# Mutational analysis of a minibinder against an HxlR-type helix-turn-helix protein

The starting design is a helical minibinder of 66 residues, for which no reliable position on the target can be predicted. That target is an HTH hxlR-type domain-containing protein from Bacteroidota, possibly represented here by a single domain. Nothing has been assayed: all structures and effects on binding are computed predictions.

Target sequence: MKQVVTKRLPAKKSTSSIPLTQCSVIATLKLFATKWKPCILCYLSKKPLRYNELYRIIPNISRKMLSEHLKEMEADAIIMRRVYDKKLQRVEYSLSPKGISLLPLLEQLQNWGLSNIKNVLSIQEMLAVTMVD

Starting binder sequence: PPSPMEAWLAVIMRAVFEISFQLAKQAKERGDTEAAEQLFEILFDMIEEQEVFDEEDYQRVERLRN

Predicted structure:
């Protein structure tokens, strides 16, 4: 007799039995499935930027949200924070090597989206503003 | 009308959503409950955080999750 179906509710614990390939994909998705992170990656791909420069160029982002994203991205080692002069508080953000390696993936996500998502604006119009030059 | 950057973000976030949705569906079909729950968490967080997602997107995920 088969006693299946009813899934037990495990406590929300950190322990996982996810296959390695599945864990890897999920971890990658988490790197930029959050609001403004793809945008931050895109702008930093062009040059290092200071906090206030990022705040000004990302439309509709709050300071709280920008700070949270930058902290998370730094903790994930996809951006680096560099202090030039502590007295003048000159701080810049830039892509780490890990962050740079994500740019081709971001481009593939864009291409997939344009091929599979209806009602999307022309990619040429969007790219005039964004991404890798 | 959305700025070019906002339009680009919508494409990226929709792509991540649809890929995550297919992975959640696959995880559920093979009985990988923990992977499915992690992907559902990602999907619901995206819907809550991004205005590009709507009630139809929410209902799609709820129907998949049961």
């Amino acid at each position: 007799m088969k006693q299946v179906v009813t899934k037990r509710l495990p406590a929300k614990k950190s322990t996982s039995s996810i296959p390695l390939t599945q864990c890897s994909v999920i971890a990658t998705l988490k790197l930029f499935a959050t609001k403004w992170k793809p945008c931050i990656l895109c702008y930093l791909s062009k040059k290092p930027l200071r906090y206030n420069e990022l705040y000004r160029i990302i439309p509709n982002i709050s300071r709280k949200m920008l700070s949270e994203h930058l902290k998370e991205m730094e903790a994930d080692a996809i951006i680096m924070r560099r202090v030039y002069d502590k007295k003048l508080q000159r701080v810049e953000y830039s892509l780490s090597p890990k962050g740079i390696s994500l740019l081709p993936l971001l481009e593939q996500l864009q291409n997939w989206g344009l091929s599979n998502i209806k009602n999307v604006l022309s990619i040429q119009e969007m790219l005039a503003v964004t991404m890798v030059d | 009308p959305p700025s070019p950057m906002e339009a680009w973000l919508a494409v990226i976030m929709r792509a991540v959503f649809e890929i995550s949705f297919q992975l959640a569906k696959q995880a559920k079909e093979r009985g990988d409950t923990e992977a499915a729950e992690q992907l559902f968490e990602i999907l619901f967080d995206m819907i809550e955080e991004q205005e590009v997602f709507d009630e139809e997107d929410y209902q799609r995920v709820e129907r998949l999750r049961n």

Each round applies mutations to the incumbent, the best design so far, and compares the variant with it. Residues belong to the binder unless assigned to the target.

Round 1. The M13E/I42L variant is predicted to bind the target less tightly than the starting design, which stays the incumbent. The mutations put a charge in helix 1 and reshape a hydrophobic side chain in helix 2. Neither design can be placed reliably, so contacts cannot explain the difference.

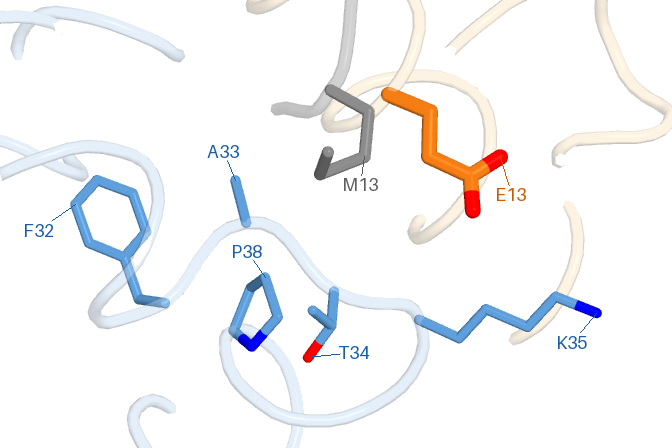
M13E near target residues F32 to K35 and P38, with the old side chain gray, the new one orange and the target's residues blue. Here and below, any dashes link polar atoms that lie close in one sampled model; the text follows the consensus of the predictions, so the two can differ.

Round 2. D32E with E34D is predicted to improve binding greatly, and both are carried forward. The binder now takes up a definite position, with loop residue E32 resting against target P19, while D34 in helix 2 makes no lasting contact. Glutamate's extra methylene may help the loop reach the target, although the two mutations cannot be assessed separately.

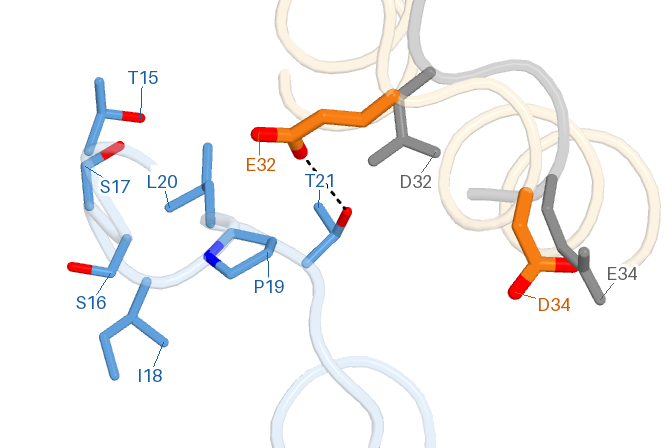
D32E and E34D beside the target segment from T15 to T21.

Round 3. With E49N and Q50L in place, the binder is predicted to underperform the incumbent badly, and both are discarded. In the incumbent, E49 has no steady partner, but Q50 lies against target K35 and hydrogen-bonds to the backbone of target A33. Leucine's side chain cannot form that bond, and losing it without a replacement may explain why the variant has no clear position.

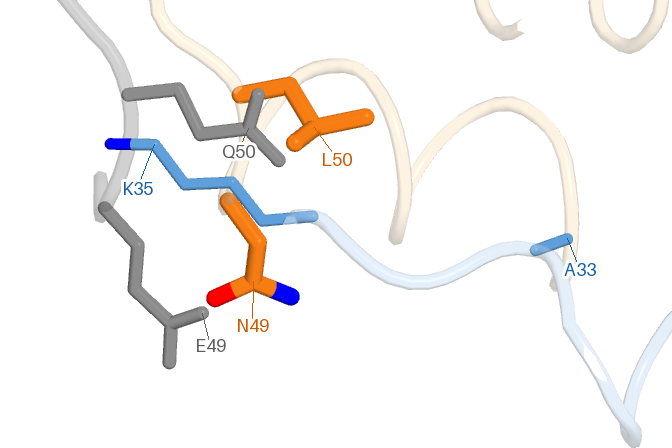
Q50L and E49N with target residues A33 and K35.

Round 4. Once S20T and L39Y are made, the modelled interaction is severely undermined, and the incumbent stands. Beforehand, S20 grazes target L29 and L39 leans on target I26; afterwards, the binder cannot be placed with confidence. Both side chains grow, but the contacts do not reveal why this combination fares poorly.

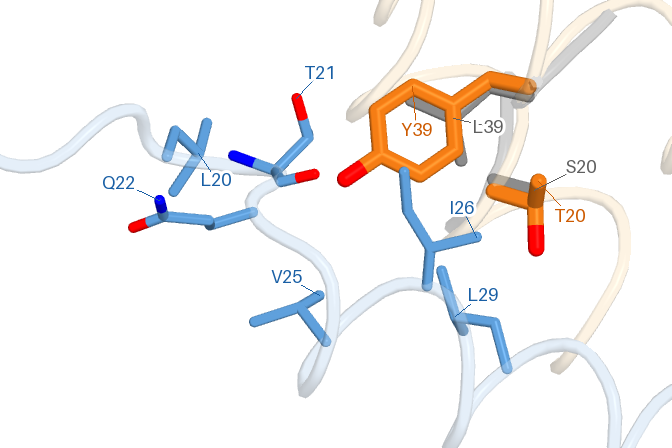
L39Y and S20T, superimposed on the earlier pose, near target Q22, V25, I26 and L29.

Round 5. The R30Q/I42E variant is expected to bind far less tightly than the incumbent and is dropped. R30 only brushes target S17 and L20, whereas I42 sits against target K30. Glutamate might seem a natural partner for lysine, yet no well-defined complex results. Nonpolar contact with the lysine's hydrocarbon stem may matter more, though R30Q could contribute.

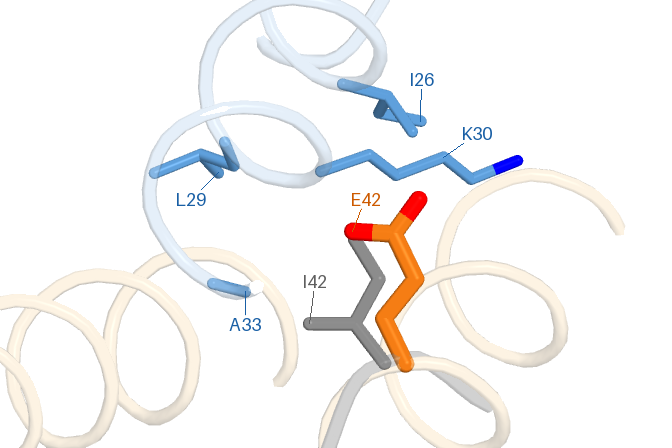
I42E, overlaid on the earlier pose, among target I26, L29, K30 and A33.

Round 6. Combining I12A, E32K and Q38R is predicted to impair binding severely, so none is kept. I12 normally nestles among target P38, L106, L109 and Q110, a space that alanine would fill poorly. E32K reverses a charge beside target P19, and Q38R adds one at target I26. Any of these could account for the binder's placement becoming uncertain.

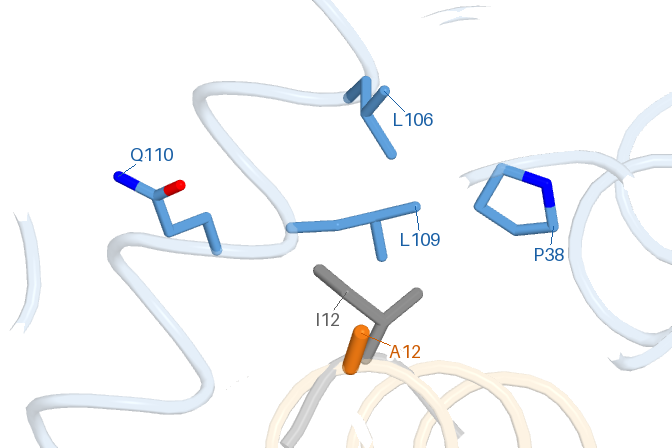
I12A, set onto the earlier pose, with target P38, L106, L109 and Q110.

Round 7. With M13H, I47T and Q50L in place, the binder is expected to outperform the incumbent and replaces it. H13 retains methionine's contacts with target A33 and K35, gives up target P38, and adds a hydrogen bond to the backbone of target T34. L50 still meets target K35 but loses the bond to target A33. Position 47 remains without a steady partner, and W8 gains contact with target M131. Histidine plausibly supplies the replacement backbone bond that was missing in round 3.

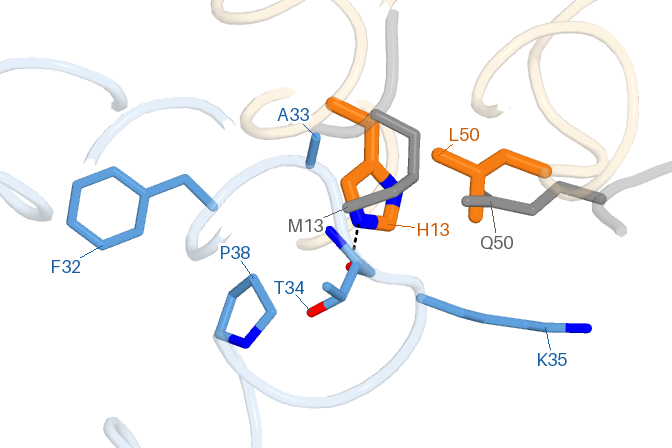
M13H and Q50L alongside target F32 to K35 and P38.

Round 8. Once H13M and S20A are made, the predicted interaction is greatly weakened, and both are rejected. The variant has no reliable placement. S20 has only a marginal contact with target L29 to lose, so the likelier cause is methionine's inability to keep the hydrogen bond to target T34, with Q50 no longer there to compensate.

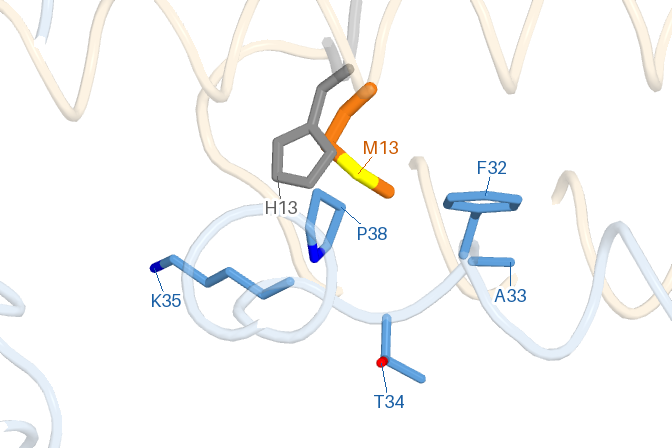
H13M beside target A33, T34, K35 and P38.

Round 9. The M5K/I12L variant is expected to bind much less tightly than the incumbent and is set aside. M5K puts a charge where methionine lies against target C39 and Y43, while I12L moves a branch point within the cluster around target L106 and L109. Either could spoil a close hydrophobic fit, and the variant's own contacts cannot be resolved.

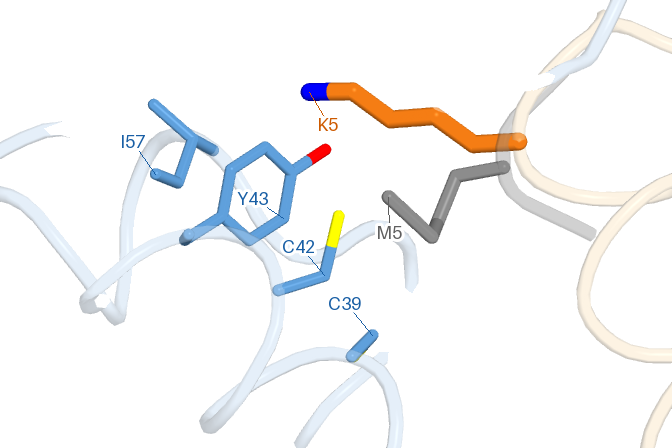
M5K, superimposed on the earlier pose, near target C39, C42, Y43 and I57.

Round 10. Together, W8F, I12V and L50N greatly impair predicted binding, leaving the incumbent unchanged. W8 spans target P38, C39, C42, L106, V129 and M131, and both touches and hydrogen-bonds to target Q110. Phenylalanine is smaller and lacks the indole NH, valine shortens I12, and asparagine makes the contact with target K35 polar. The loss of a defined complex may be cumulative.

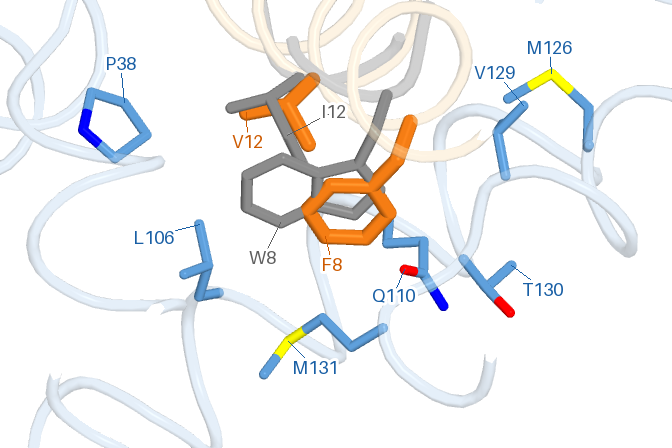
W8F and I12V, overlaid on the earlier pose, with target P38, L106, Q110, V129 and M131.

Round 11. With L23E and E51Q in place, the binder roughly matches the incumbent in predicted binding and does not displace it. L23's faint contacts with target V25 and L29 disappear, and position 51 has no lasting contact in either form. Both sites appear peripheral enough to accept a change of charge.

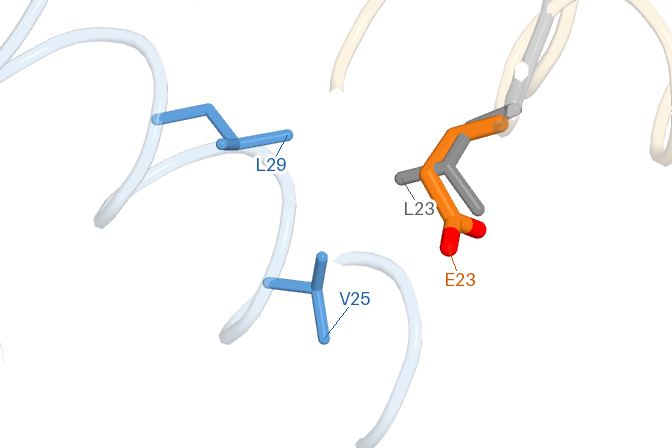
L23E with target V25 and L29.

Round 12. Once H13M and L50N are made, the computed interaction is sharply undermined, and neither is retained. Methionine cannot make histidine's bond to target T34, and the binder no longer settles in one clear position. Asparagine restores an amide where L50 meets target K35, but may be too short to reach the target backbone as Q50 does in earlier designs.

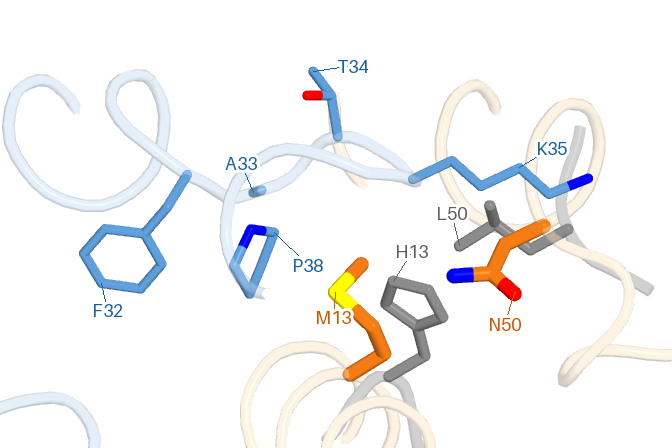
H13M and L50N near target F32 to K35 and P38.

Round 13. The K25R/L39Y variant is predicted to bind more tightly than the incumbent and takes its place. Position 25 has no steady contact before or after. Y39 keeps leucine's contact with target I26, extends to target L29 and hydrogen-bonds to target Q22. Nearby, E32 gains a hydrogen bond to target Q22, while D34 bonds to target S17 and rests on target I18. Tyrosine's ring and hydroxyl seem suited to this hydrophobic patch with a polar edge, although round 4 suggests that any benefit depends on the rest of the sequence.

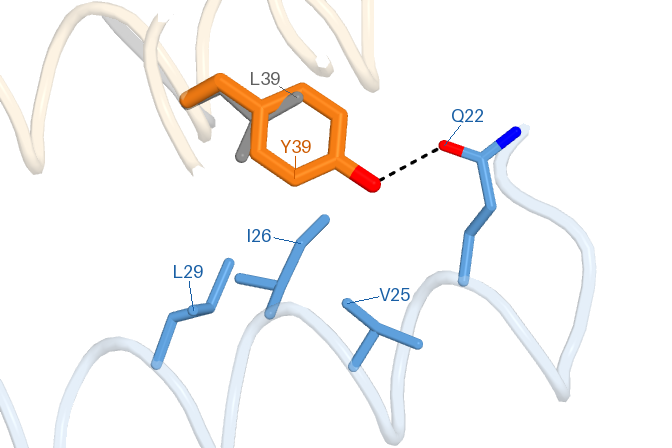
L39Y with target Q22, V25, I26 and L29.

Round 14. Introducing L9F, I19S and E41D is expected to impair binding severely, and all are discarded. L9 fits against target W36, P38 and C39, where phenylalanine may be too bulky, and serine would give up I19's hydrophobic contact with target W112. E41 scarcely reaches target K30, making it a less likely cause, but the variant's position is too uncertain to tell.

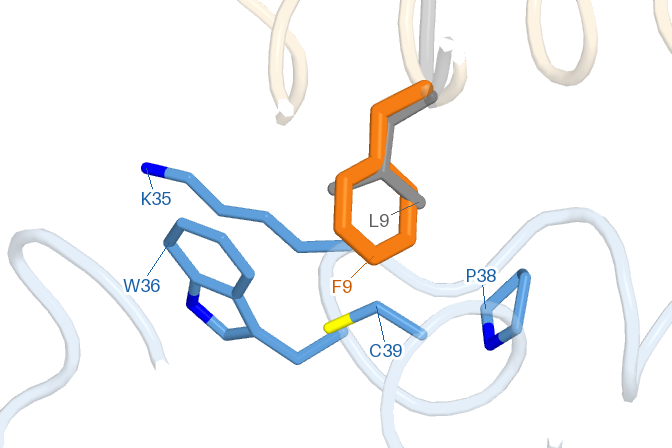
L9F, set onto the earlier pose, beside target K35, W36, P38 and C39.

Round 15. With A7R, S20T and A27S in place, the binder is predicted to do about as well as the incumbent, which is retained. Position 7 loses a glancing contact with target M126, T20 sits more fully against target L29, and S27 just reaches target Q22, while H13 loses contact with target A33. These small shifts may cancel or simply matter little, and threonine at position 20 appears tolerable in this setting.

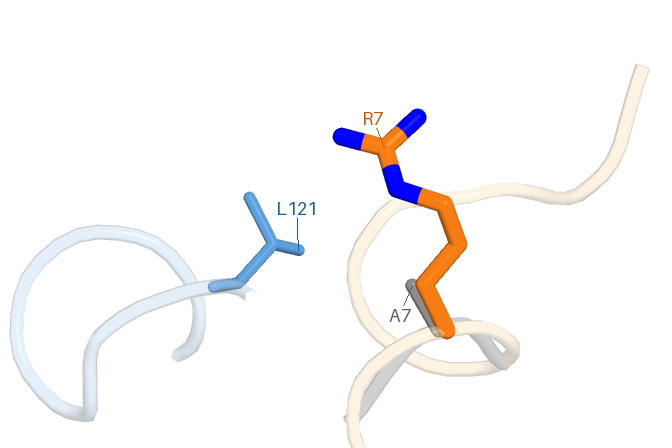
A7R near target L121, with the old binder laid onto the new pose.

Round 16. Once H13M and D34E are made, the modelled interaction is greatly weakened, and the incumbent stays. H13M again removes the bond to target T34, while D34E lengthens a side chain that engages target S17 and I18. Either might explain why the variant cannot be placed reliably.

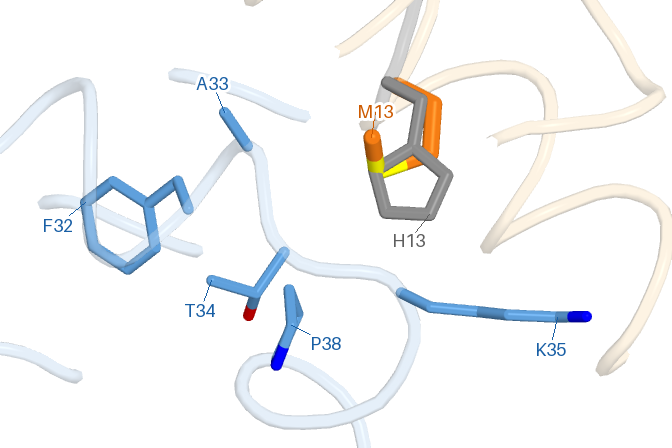
H13M, superimposed on the earlier pose, with target F32 to K35 and P38.

The best design overall comes from round 13. It carries M13H, K25R, D32E, E34D, L39Y, I47T and Q50L, has a confidently modelled interface, and is predicted to bind far better than the starting design.

Final binder sequence: PPSPMEAWLAVIHRAVFEISFQLARQAKERGETDAAEQYFEILFDMTEELEVFDEEDYQRVERLRN

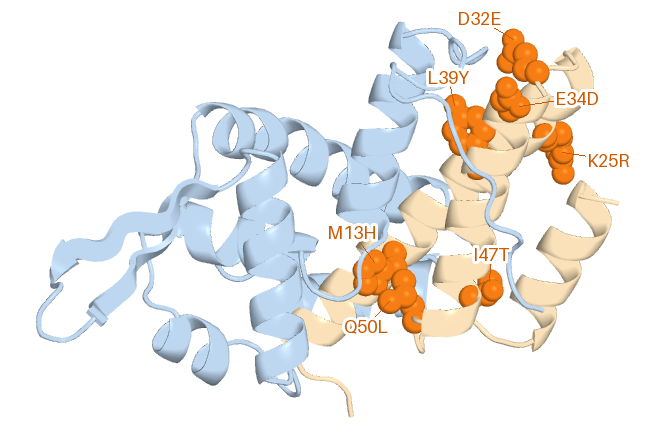
The whole final complex, with the target pale blue, the binder pale orange and side chains that differ from the start as orange spheres.

The predictions favor a closely fitted, largely hydrophobic face on helix 1. M5, W8, L9 and I12 cover the target surface around P38, C39, Y43 and L106 to Q110, with W8 also supplying a hydrogen bond. A15, V16 and I19 continue this face over target F32, L109 and W112. On helix 2, the favored side chains are tyrosine at position 39, bridging target Q22, I26 and L29, and nonpolar I42 and M46 against target K30 and A33.

They also favor polar anchors: E32 and D34 for target Q22 and S17, and a hydrogen bond to the target backbone at A33 or T34, supplied by Q50 or, in the best design, H13. Every variant lacking both Q50 and H13 is predicted to bind far worse, although each carries more than one mutation. Since no mutation is tested alone, the cautions are likewise inferences: avoid removing that backbone bond, charging positions 5 or 42, or reshaping W8, L9, I12 and I19. Peripheral positions such as 7, 23, 27 and 51 appear to leave the most room for variation.